Scientist: The target is a nucleotidyltransferase domain-containing protein from Bacteroidota, with this sequence: MFGLKDSDIEAMNHVLRAFPGIEEAVIFGSRAMGNYRRGSDVDIALFGEGVDVDTAQKVAWQLNEETLMPYRFDVLSYANISNPDLRDHIRRVGLTLYSTNPHRIAGEPVEEYLKSK

The starting nanobody is: QVQLVESGGGLVQAGGSLRLSCAASGSISNIDSMGWYRQAPGKERELVAAIKRRGFTLYADSVKGRFTISRDNAKNTVYLQMNSLKPEDTAVYYCNFIEWDDSSGYRDYYDYWGKGTPVTVSS

Predicted starting complex, target first:
Amino acid sequence: MFGLKDSDIEAMNHVLRAFPGIEEAVIFGSRAMGNYRRGSDVDIALFGEGVDVDTAQKVAWQLNEETLMPYRFDVLSYANISNPDLRDHIRRVGLTLYSTNPHRIAGEPVEEYLKSK
Amino acid sequence: QVQLVESGGGLVQAGGSLRLSCAASGSISNIDSMGWYRQAPGKERELVAAIKRRGFTLYADSVKGRFTISRDNAKNTVYLQMNSLKPEDTAVYYCNFIEWDDSSGYRDYYDYWGKGTPVTVSS
Repeated sequence: MFGLKDSDIEAMNHVLRAFPGIEEAVIFGSRAMGNYRRGSDVDIALFGEGVDVDTAQKVAWQLNEETLMPYRFDVLSYANISNPDLRDHIRRVGLTLYSTNPHRIAGEPVEEYLKSK
Repeated sequence: QVQLVESGGGLVQAGGSLRLSCAASGSISNIDSMGWYRQAPGKERELVAAIKRRGFTLYADSVKGRFTISRDNAKNTVYLQMNSLKPEDTAVYYCNFIEWDDSSGYRDYYDYWGKGTPVTVSS
């Protein structure tokens, strides 16, 4: 899924669970669109009450420096994105990686999450 | 072409110590991680210890407190100090380096594996 191994996804979810404010983490960019390469960046948007730039930076640090995964992780707080083209991109192509809602499944469109809010 | 050269394995009595070394030969510029894995007969290869580029270390629970990973970045060399060895530590030990390269406009990565060095711990 997303061109990532199941062990990669589990390692990512382990990091995300450590941040209780995160309600939803969403893959966007090439790995969501399906035009990725093996070494493509992993682009993640975070959603949730109190998920700010500092939270996104801490998640990025852990993924990049405190796992054995070799990818470059770019992590954003969705609420703090001012660029409307980027917000629109995430809404159009974003796919759930991680959710605290047990009824949401990895790979589901983020648009369904956003409609329920 | 990068080759990994392991040394320091052998036969040792239980309670003894060994120090493994693994050096990269050839040109390697951007190391993401260095690590040690082991494989006993009939078992899957398992992580023993690894060190990430910025110094984060990870150990298997079975070796914590007994094994210490260290490195010399100037020599592209990783070490494993193995103390208080047990017969259960008997395996072939492999070193692994992960190199990254973004000269193509996106990050790519390469796995390098040593040929393995046998360690036998006798009771």

Colleague: Every structure and binding outcome here comes from prediction, and none has been measured.

Scientist: Numbering sequentially along each chain, the first candidate has arginine in place of Lys52 and tyrosine in place of Arg54, both in the nanobody's CDR2. How does it fare?

Colleague: It ranks far worse than the starting design, with no reliable model of the complex. Originally, Lys52 hydrogen-bonds to the backbone of target Thr67 and Met69, while Arg54 forms a salt bridge with target Glu65. Arginine's broad tip may fit poorly against that backbone, and tyrosine removes a charge, but the two effects can't be separated.

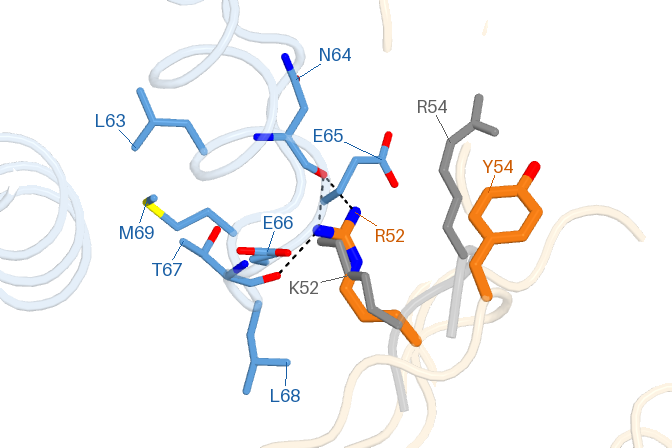
Arginine in place of Lys52 and tyrosine in place of Arg54 near target Glu65 and Thr67, with old side chains gray, new ones orange and target residues blue. Throughout, dashed lines are the polar contacts of just the one model drawn; the description keeps to bonds found in a majority of the models.

Scientist: What about methionine in place of Asp32 in CDR1, valine in place of Arg54, and glutamine in place of Tyr106 in CDR3?

Colleague: Predicted affinity falls. Met32 rests against target Pro70, which aspartate only grazes. However, Val54 loses the salt bridge to target Glu65, and Gln106 loses the hydrogen bond to target Arg37, though both still touch those partners. These losses may outweigh the hydrogen bonds that appear elsewhere.

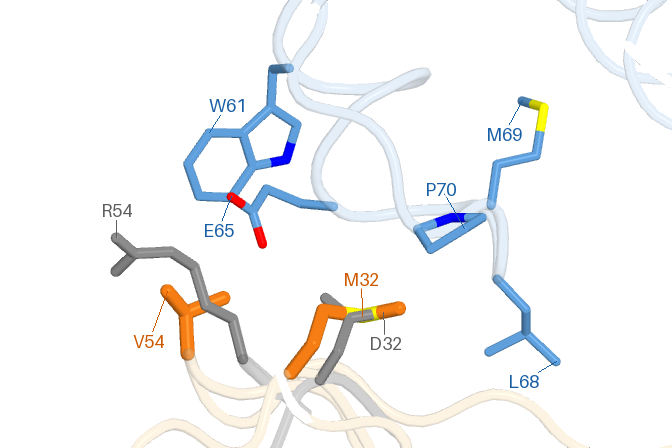
Valine in place of Arg54 and methionine in place of Asp32, with target Glu65 and Pro70.

Scientist: And glutamate in place of Tyr106, with tyrosine in place of Arg107, both in CDR3?

Colleague: That ranks about the same, so the starting design remains the incumbent. Glu106 trades a hydrogen bond for a salt bridge with target Arg37, and Tyr107 lies against target Arg72, where arginine makes only glancing contact. Binder Lys52 loses its bond to target Met69, so gains and losses may cancel.

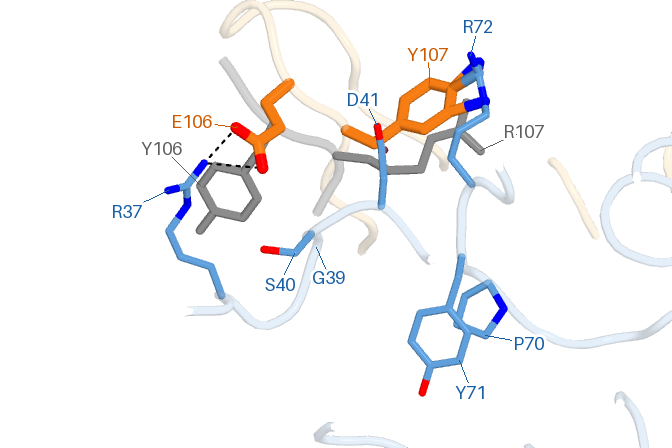
Tyrosine in place of Arg107 and glutamate in place of Tyr106, with target Arg37 and Arg72.

Scientist: Suppose there is tryptophan in place of Asp32, arginine in place of Lys52 and aspartate in place of Tyr109.

Colleague: The predicted effect is strongly negative, and no dependable complex emerges. In the incumbent's CDR3, Tyr109 nestles against target Arg38, Pro70 and Tyr71. A small, charged aspartate probably can't cover that surface, although either other mutation could also be responsible.

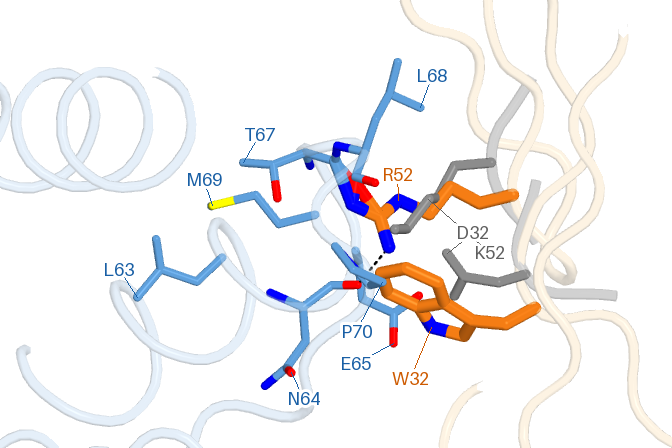
Arginine in place of Lys52 and tryptophan in place of Asp32, with target Thr67 through Pro70.

Scientist: How about lysine in place of Leu58 in CDR2, isoleucine in place of Trp100 in CDR3, and tyrosine in place of Arg107?

Colleague: This candidate ranks better and becomes the incumbent. Tyr107 now lies against target Gly39, Tyr71 and Arg72 and hydrogen-bonds to the backbone of target Pro70. A neutral ring plausibly suits this spot better than a positive charge beside another arginine. Lys58 keeps leucine's contact with target Leu68, and Ile100 just brushes target Pro70, where tryptophan has no stable contact. Tyr107 also appears in the candidate that ranks level, so it can't take sole credit.

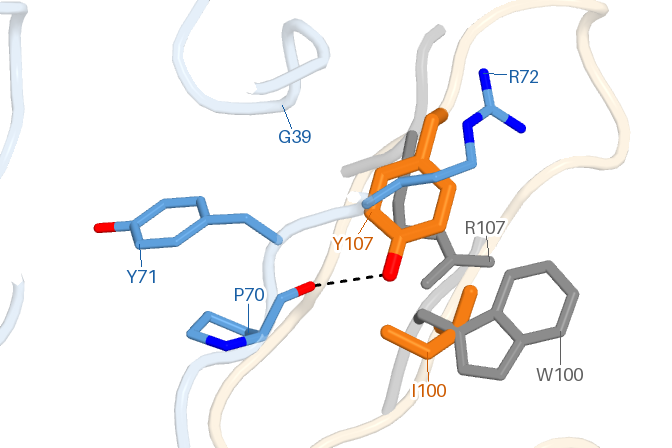
Tyrosine in place of Arg107 and isoleucine in place of Trp100, with target Gly39 and Pro70 through Arg72.

Scientist: With those three carried forward, what about arginine in place of Lys52, phenylalanine in place of both Ile100 and Tyr106, and proline in place of Asp108?

Colleague: It is predicted to bind far more weakly, and its placement is uncertain. The incumbent's Lys52 bonds to the backbone of target Asn64 and Thr67, and its Asp108 pairs with target Arg38. Proline removes that negative charge and may distort CDR3, while arginine at 52 is again a suspect.

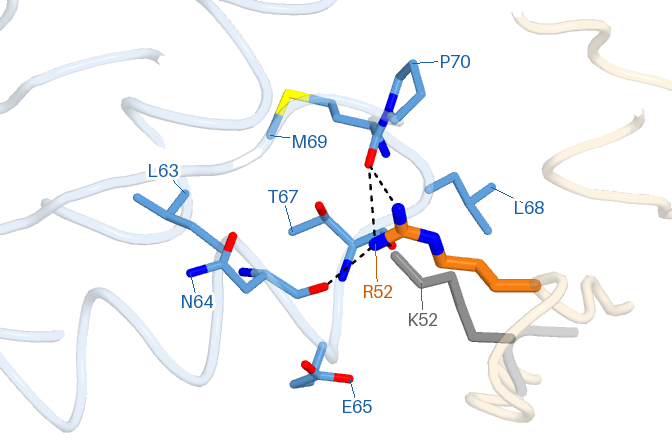
Arginine in place of Lys52, with target Asn64, Thr67 and Leu68.

Scientist: Take lysine in place of Arg54, isoleucine in place of Phe56, methionine in place of Ile98 and glutamate in place of Asp111.

Colleague: It ranks worse. Phe56 spreads across target Glu66, Thr67 and Leu68, whereas Ile56 leans only on target Glu65, suggesting that the flat ring matters. Lys54 keeps the salt bridge to that glutamate but loses arginine's packing. In CDR3, Met98 gains contact with target Pro70, but Glu111 gives up a salt bridge to target Arg38.

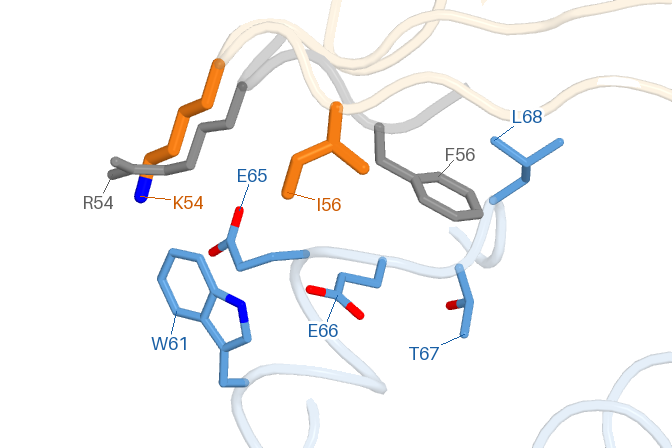
Isoleucine in place of Phe56 and lysine in place of Arg54, with target Glu65 through Leu68.

Scientist: What happens with glycine in place of Asp32 and phenylalanine in place of Ile98?

Colleague: Predicted affinity falls sharply, leaving no trustworthy pose. Asp32 only skims target Met69, and Ile98 target Pro70, so lost contacts don't explain this. A looser CDR1 or crowding by the new ring is possible.

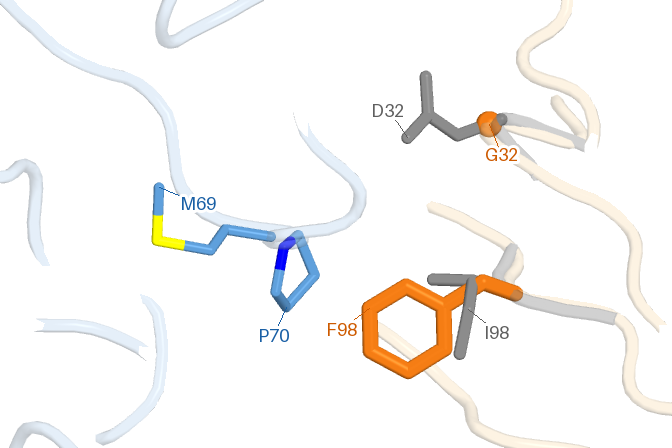
Phenylalanine in place of Ile98 and glycine in place of Asp32, overlaid on the incumbent's pose near target Met69 and Pro70.

Scientist: And asparagine in place of Phe56, valine in place of Ile98, glutamine in place of Tyr107 and phenylalanine in place of Tyr109?

Colleague: That ranks far worse and can't be placed reliably. It removes two rings that lie against the target, at 56 and 107, plus the hydroxyl at 109. Lost aromatic packing is a reasonable guess, though no mutation is isolated.

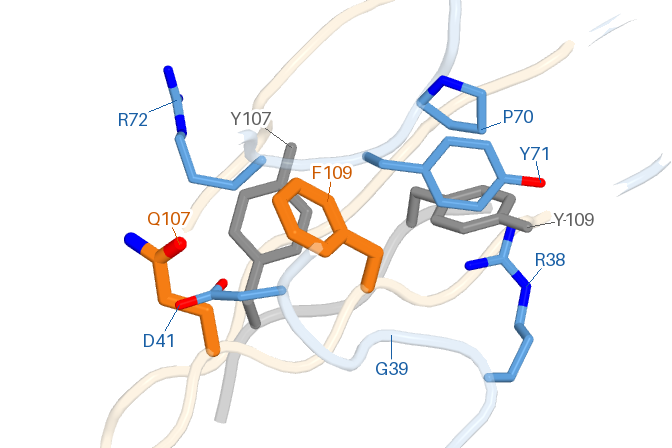
Phenylalanine in place of Tyr109 and glutamine in place of Tyr107, with target Arg38 and Pro70 through Arg72.

Scientist: What of threonine in place of Asp32, valine in place of Ala50 and tryptophan in place of Tyr107?

Colleague: The predicted effect is large and negative, with the binding geometry unresolved. Ala50 in CDR2 already touches target Leu68, so valine may crowd it. Tryptophan is bulkier than Tyr107 and may not reproduce its hydrogen bond to target Pro70.

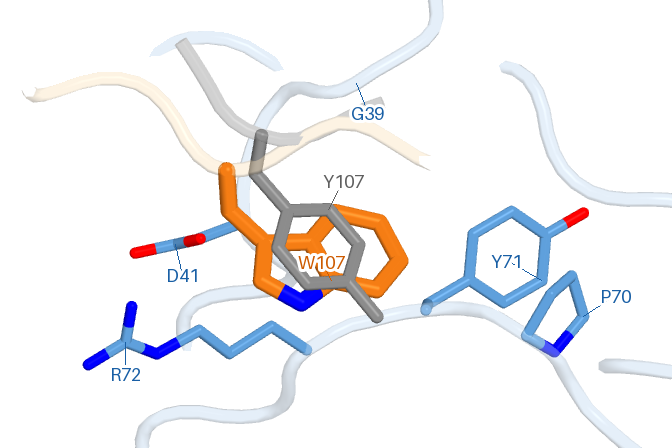
Tryptophan in place of Tyr107, with target Gly39, Pro70 and Arg72.

Scientist: Consider arginine in place of Lys52, isoleucine in place of Arg54, tyrosine in place of Phe56 and threonine in place of Tyr106.

Colleague: This one is predicted to bind much more weakly, without a credible complex. It changes three CDR2 residues that hold the target from Asn64 to Leu68 and removes the ring resting on target Arg37. Every candidate with Arg52 so far fares this badly, which suggests a site shaped for lysine.

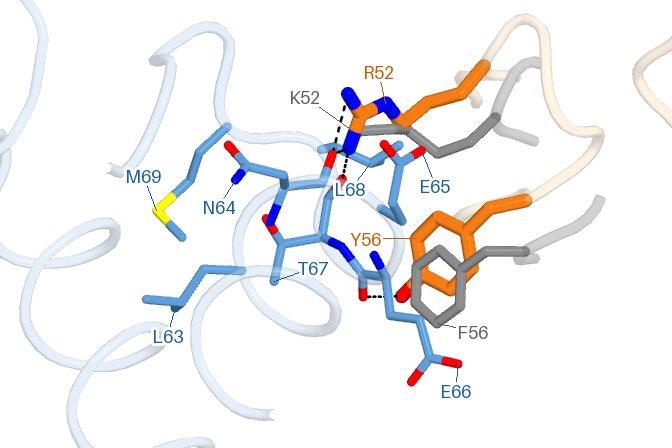
Arginine in place of Lys52 and tyrosine in place of Phe56, with target Asn64 through Leu68.

Scientist: What does glycine in place of both Asp102 and Asp108 do in CDR3?

Colleague: Predicted affinity falls steeply, and the pose is uncertain. Asp102 hardly reaches target Arg72, but Asp108 has its salt bridge to target Arg38. Removing two acids near these arginines may cost attraction, and two glycines may make the loop too flexible.

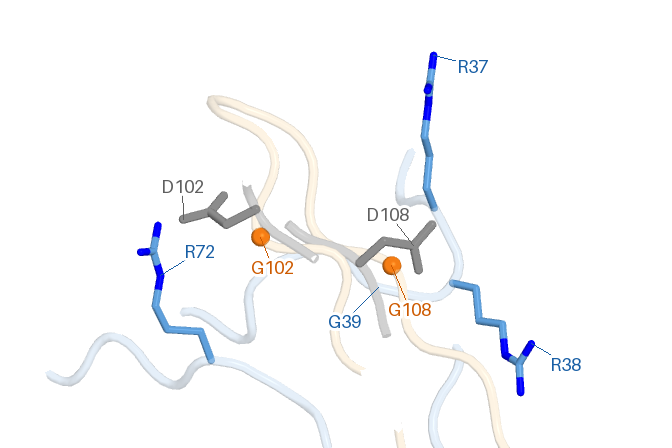
Glycine in place of Asp108 and Asp102, with target Arg37, Arg38 and Arg72.

Scientist: And leucine in place of Asp32, with glutamate in place of Asp102?

Colleague: It is predicted to bind more tightly, and both mutations join the incumbent. Where Asp32 only grazes target Met69, Leu32 sits against target Pro70, a natural pairing of nonpolar surfaces. Glutamate is one carbon longer than aspartate, which plausibly enables its new salt bridge to target Arg72. Either mutation could drive the gain. Meanwhile, binder Asp108 switches from target Arg38 to Arg37.

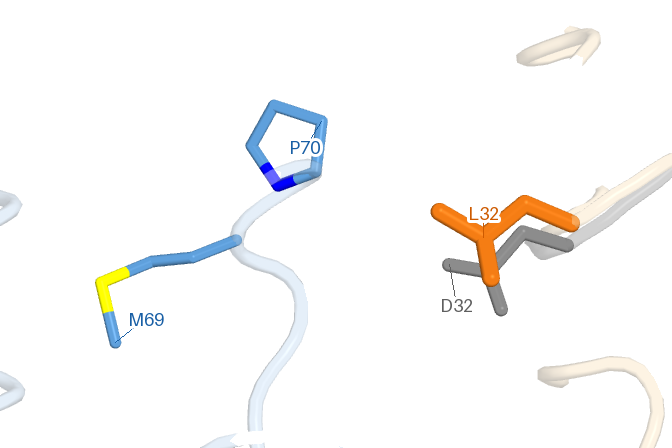
Leucine in place of Asp32, with target Met69 and Pro70.

Scientist: From there, what about phenylalanine in place of both Leu32 and Tyr109, aspartate in place of Lys52, and tyrosine in place of Phe56?

Colleague: It ranks far worse, with no convincing docked structure. Aspartate can't donate the hydrogen bonds that Lys52 gives the target backbone, and it brings negative charge near target Glu65 and Glu66. The other three mutations all alter packing residues and may contribute.

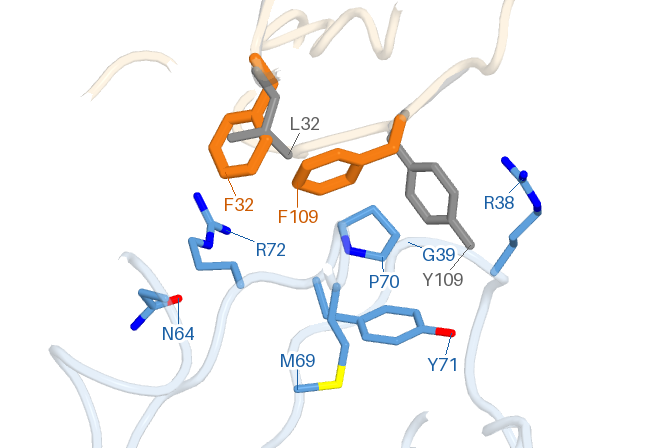
Phenylalanine in place of Tyr109 and Leu32, overlaid on the incumbent's pose near target Arg38, Pro70 and Tyr71.

Scientist: How do asparagine in place of Arg54 and glutamate in place of Asp108 fare?

Colleague: The predicted effect is strongly negative. Asn54 exchanges the salt bridge with target Glu65 for a hydrogen bond. Glu108 loses the salt bridge to target Arg37 and merely brushes target Gly39, while binder Tyr107 slips off target Tyr71. Keeping a charge evidently doesn't guarantee keeping its partner.

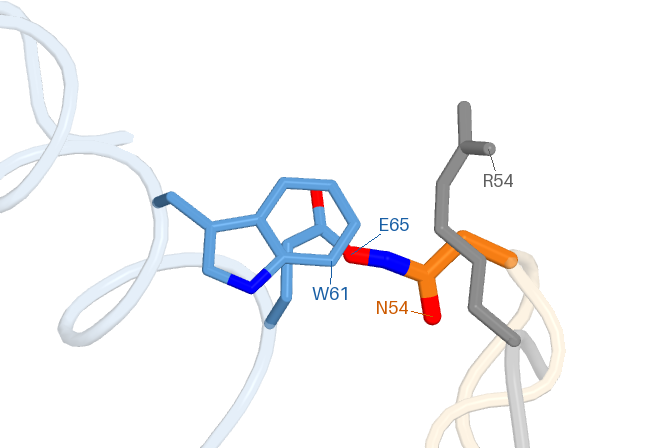
Asparagine in place of Arg54, with target Trp61 and Glu65.

Scientist: What if valine in place of Ser33, in CDR1, accompanies asparagine in place of Arg54 and glutamate in place of Asp108?

Colleague: That also ranks far worse than the incumbent, now without a reliable pose. Ser33 has no lasting contact to lose, so suspicion falls on the two salt-bridging positions shared with the previous candidate.

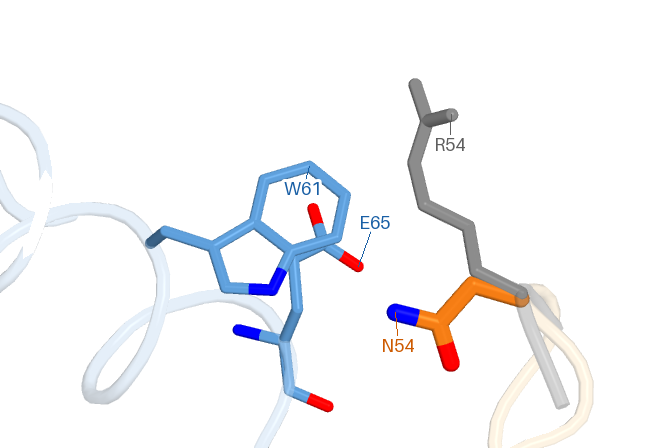
Asparagine in place of Arg54, overlaid on the incumbent's pose near target Trp61 and Glu65.

Scientist: And arginine in place of both Lys58 and Tyr109?

Colleague: Predicted affinity falls a long way, and the complex is poorly defined. Lys58 touches target Leu68, while Tyr109 fits among target Arg38, Gly39, Pro70 and Tyr71. Arginine at 109 removes the ring and may be repelled by target Arg38.

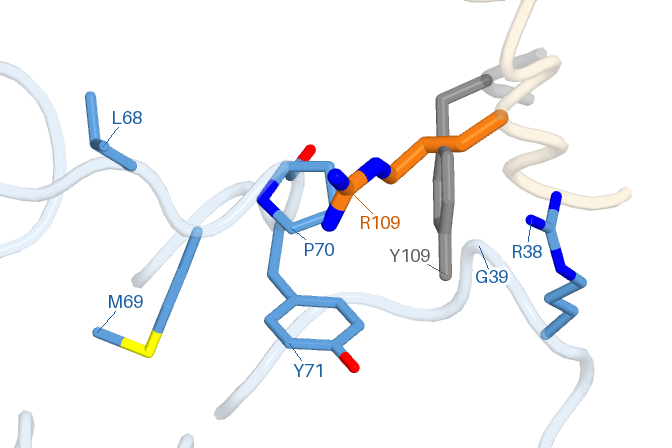
Arginine in place of Tyr109, overlaid on the incumbent's pose near target Arg38, Pro70 and Tyr71.

Scientist: What about valine in place of Ser33, asparagine in place of Arg54, isoleucine in place of Thr57 and glutamate in place of Asp111?

Colleague: Predicted affinity rises, making this the incumbent. Asn54 replaces its predecessor's salt bridge with hydrogen bonds to both the side chain and backbone of target Glu65. Glu111 pairs with target Lys5, where aspartate pairs with target Arg38. Val33 scarcely reaches target Leu68, and position 57 has no stable contact before or after. Since Asn54 and Val33 are tolerated here, Glu108 looks like the liability in their earlier combinations.

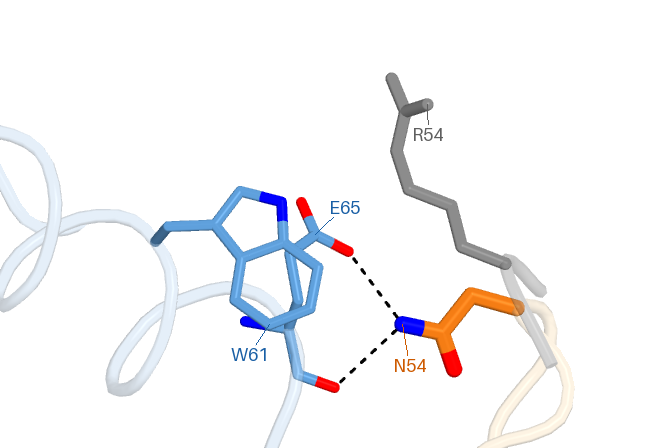
Asparagine in place of Arg54, beside target Trp61 and Glu65.

Scientist: And lysine in place of Phe56, isoleucine in place of Lys58 and phenylalanine in place of Tyr109?

Colleague: It is predicted to bind far more weakly, with no dependable pose. Phe56 and Lys58 both rest on target Leu68, so changing them together may disrupt that packing. Tyr109 bonds to target Arg38 through its own backbone, so the contacts don't show why losing its hydroxyl would matter.

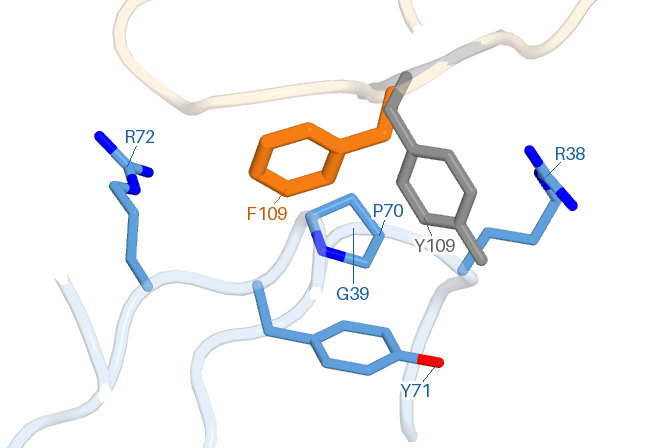
Phenylalanine in place of Tyr109, overlaid on the incumbent's pose near target Arg38, Pro70 and Tyr71.

Scientist: Which design is best overall?

Colleague: The incumbent, carrying Leu32, Val33, Asn54, Ile57, Lys58, Ile100, Glu102, Tyr107 and Glu111. It ranks far better than the start, and its interface is predicted with confidence. Its sequence is: QVQLVESGGGLVQAGGSLRLSCAASGSISNILVMGWYRQAPGKERELVAAIKRNGFIKYADSVKGRFTISRDNAKNTVYLQMNSLKPEDTAVYYCNFIEIDESSGYYDYYEYWGKGTPVTVSS

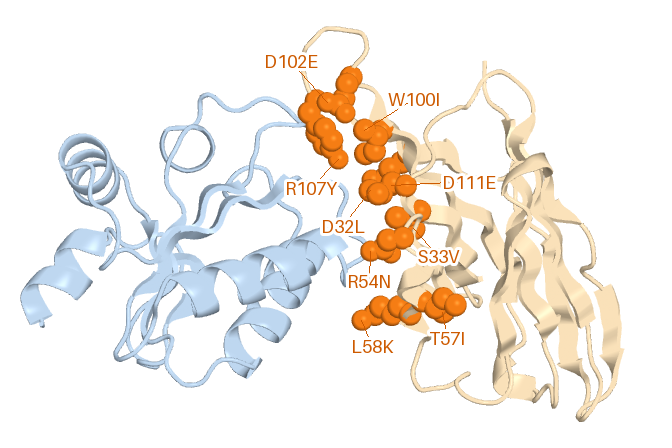
The whole final complex, with the target pale blue, the binder pale orange and side chains that differ from the start as orange spheres.

Scientist: So what does this target want from a binder?

Colleague: The predictions favor nonpolar packing around the target's Glu66 to Tyr71 loop. Binder Ala50, Phe56, Lys58 and framework Leu47 surround target Leu68, while binder Leu32 and Tyr109 cover target Pro70. Tyrosines at binder 106 and 107 lie against target Arg37 and Arg72. Hydrogen-bond donors secure the target backbone: lysine at 52, asparagine at 54 and tyrosine at 107.

They also favor CDR3 acids of suitable length, with binder Glu102, Asp108 and Glu111 meeting target Arg72, Arg38 and Lys5, respectively. They disfavor replacing binder Lys52, Phe56, Asp108 or Tyr109. Those mutations always come with others, so each warning is an inference, but even arginine at 52, tyrosine at 56, glutamate at 108 and phenylalanine at 109 appear only in candidates that rank far worse.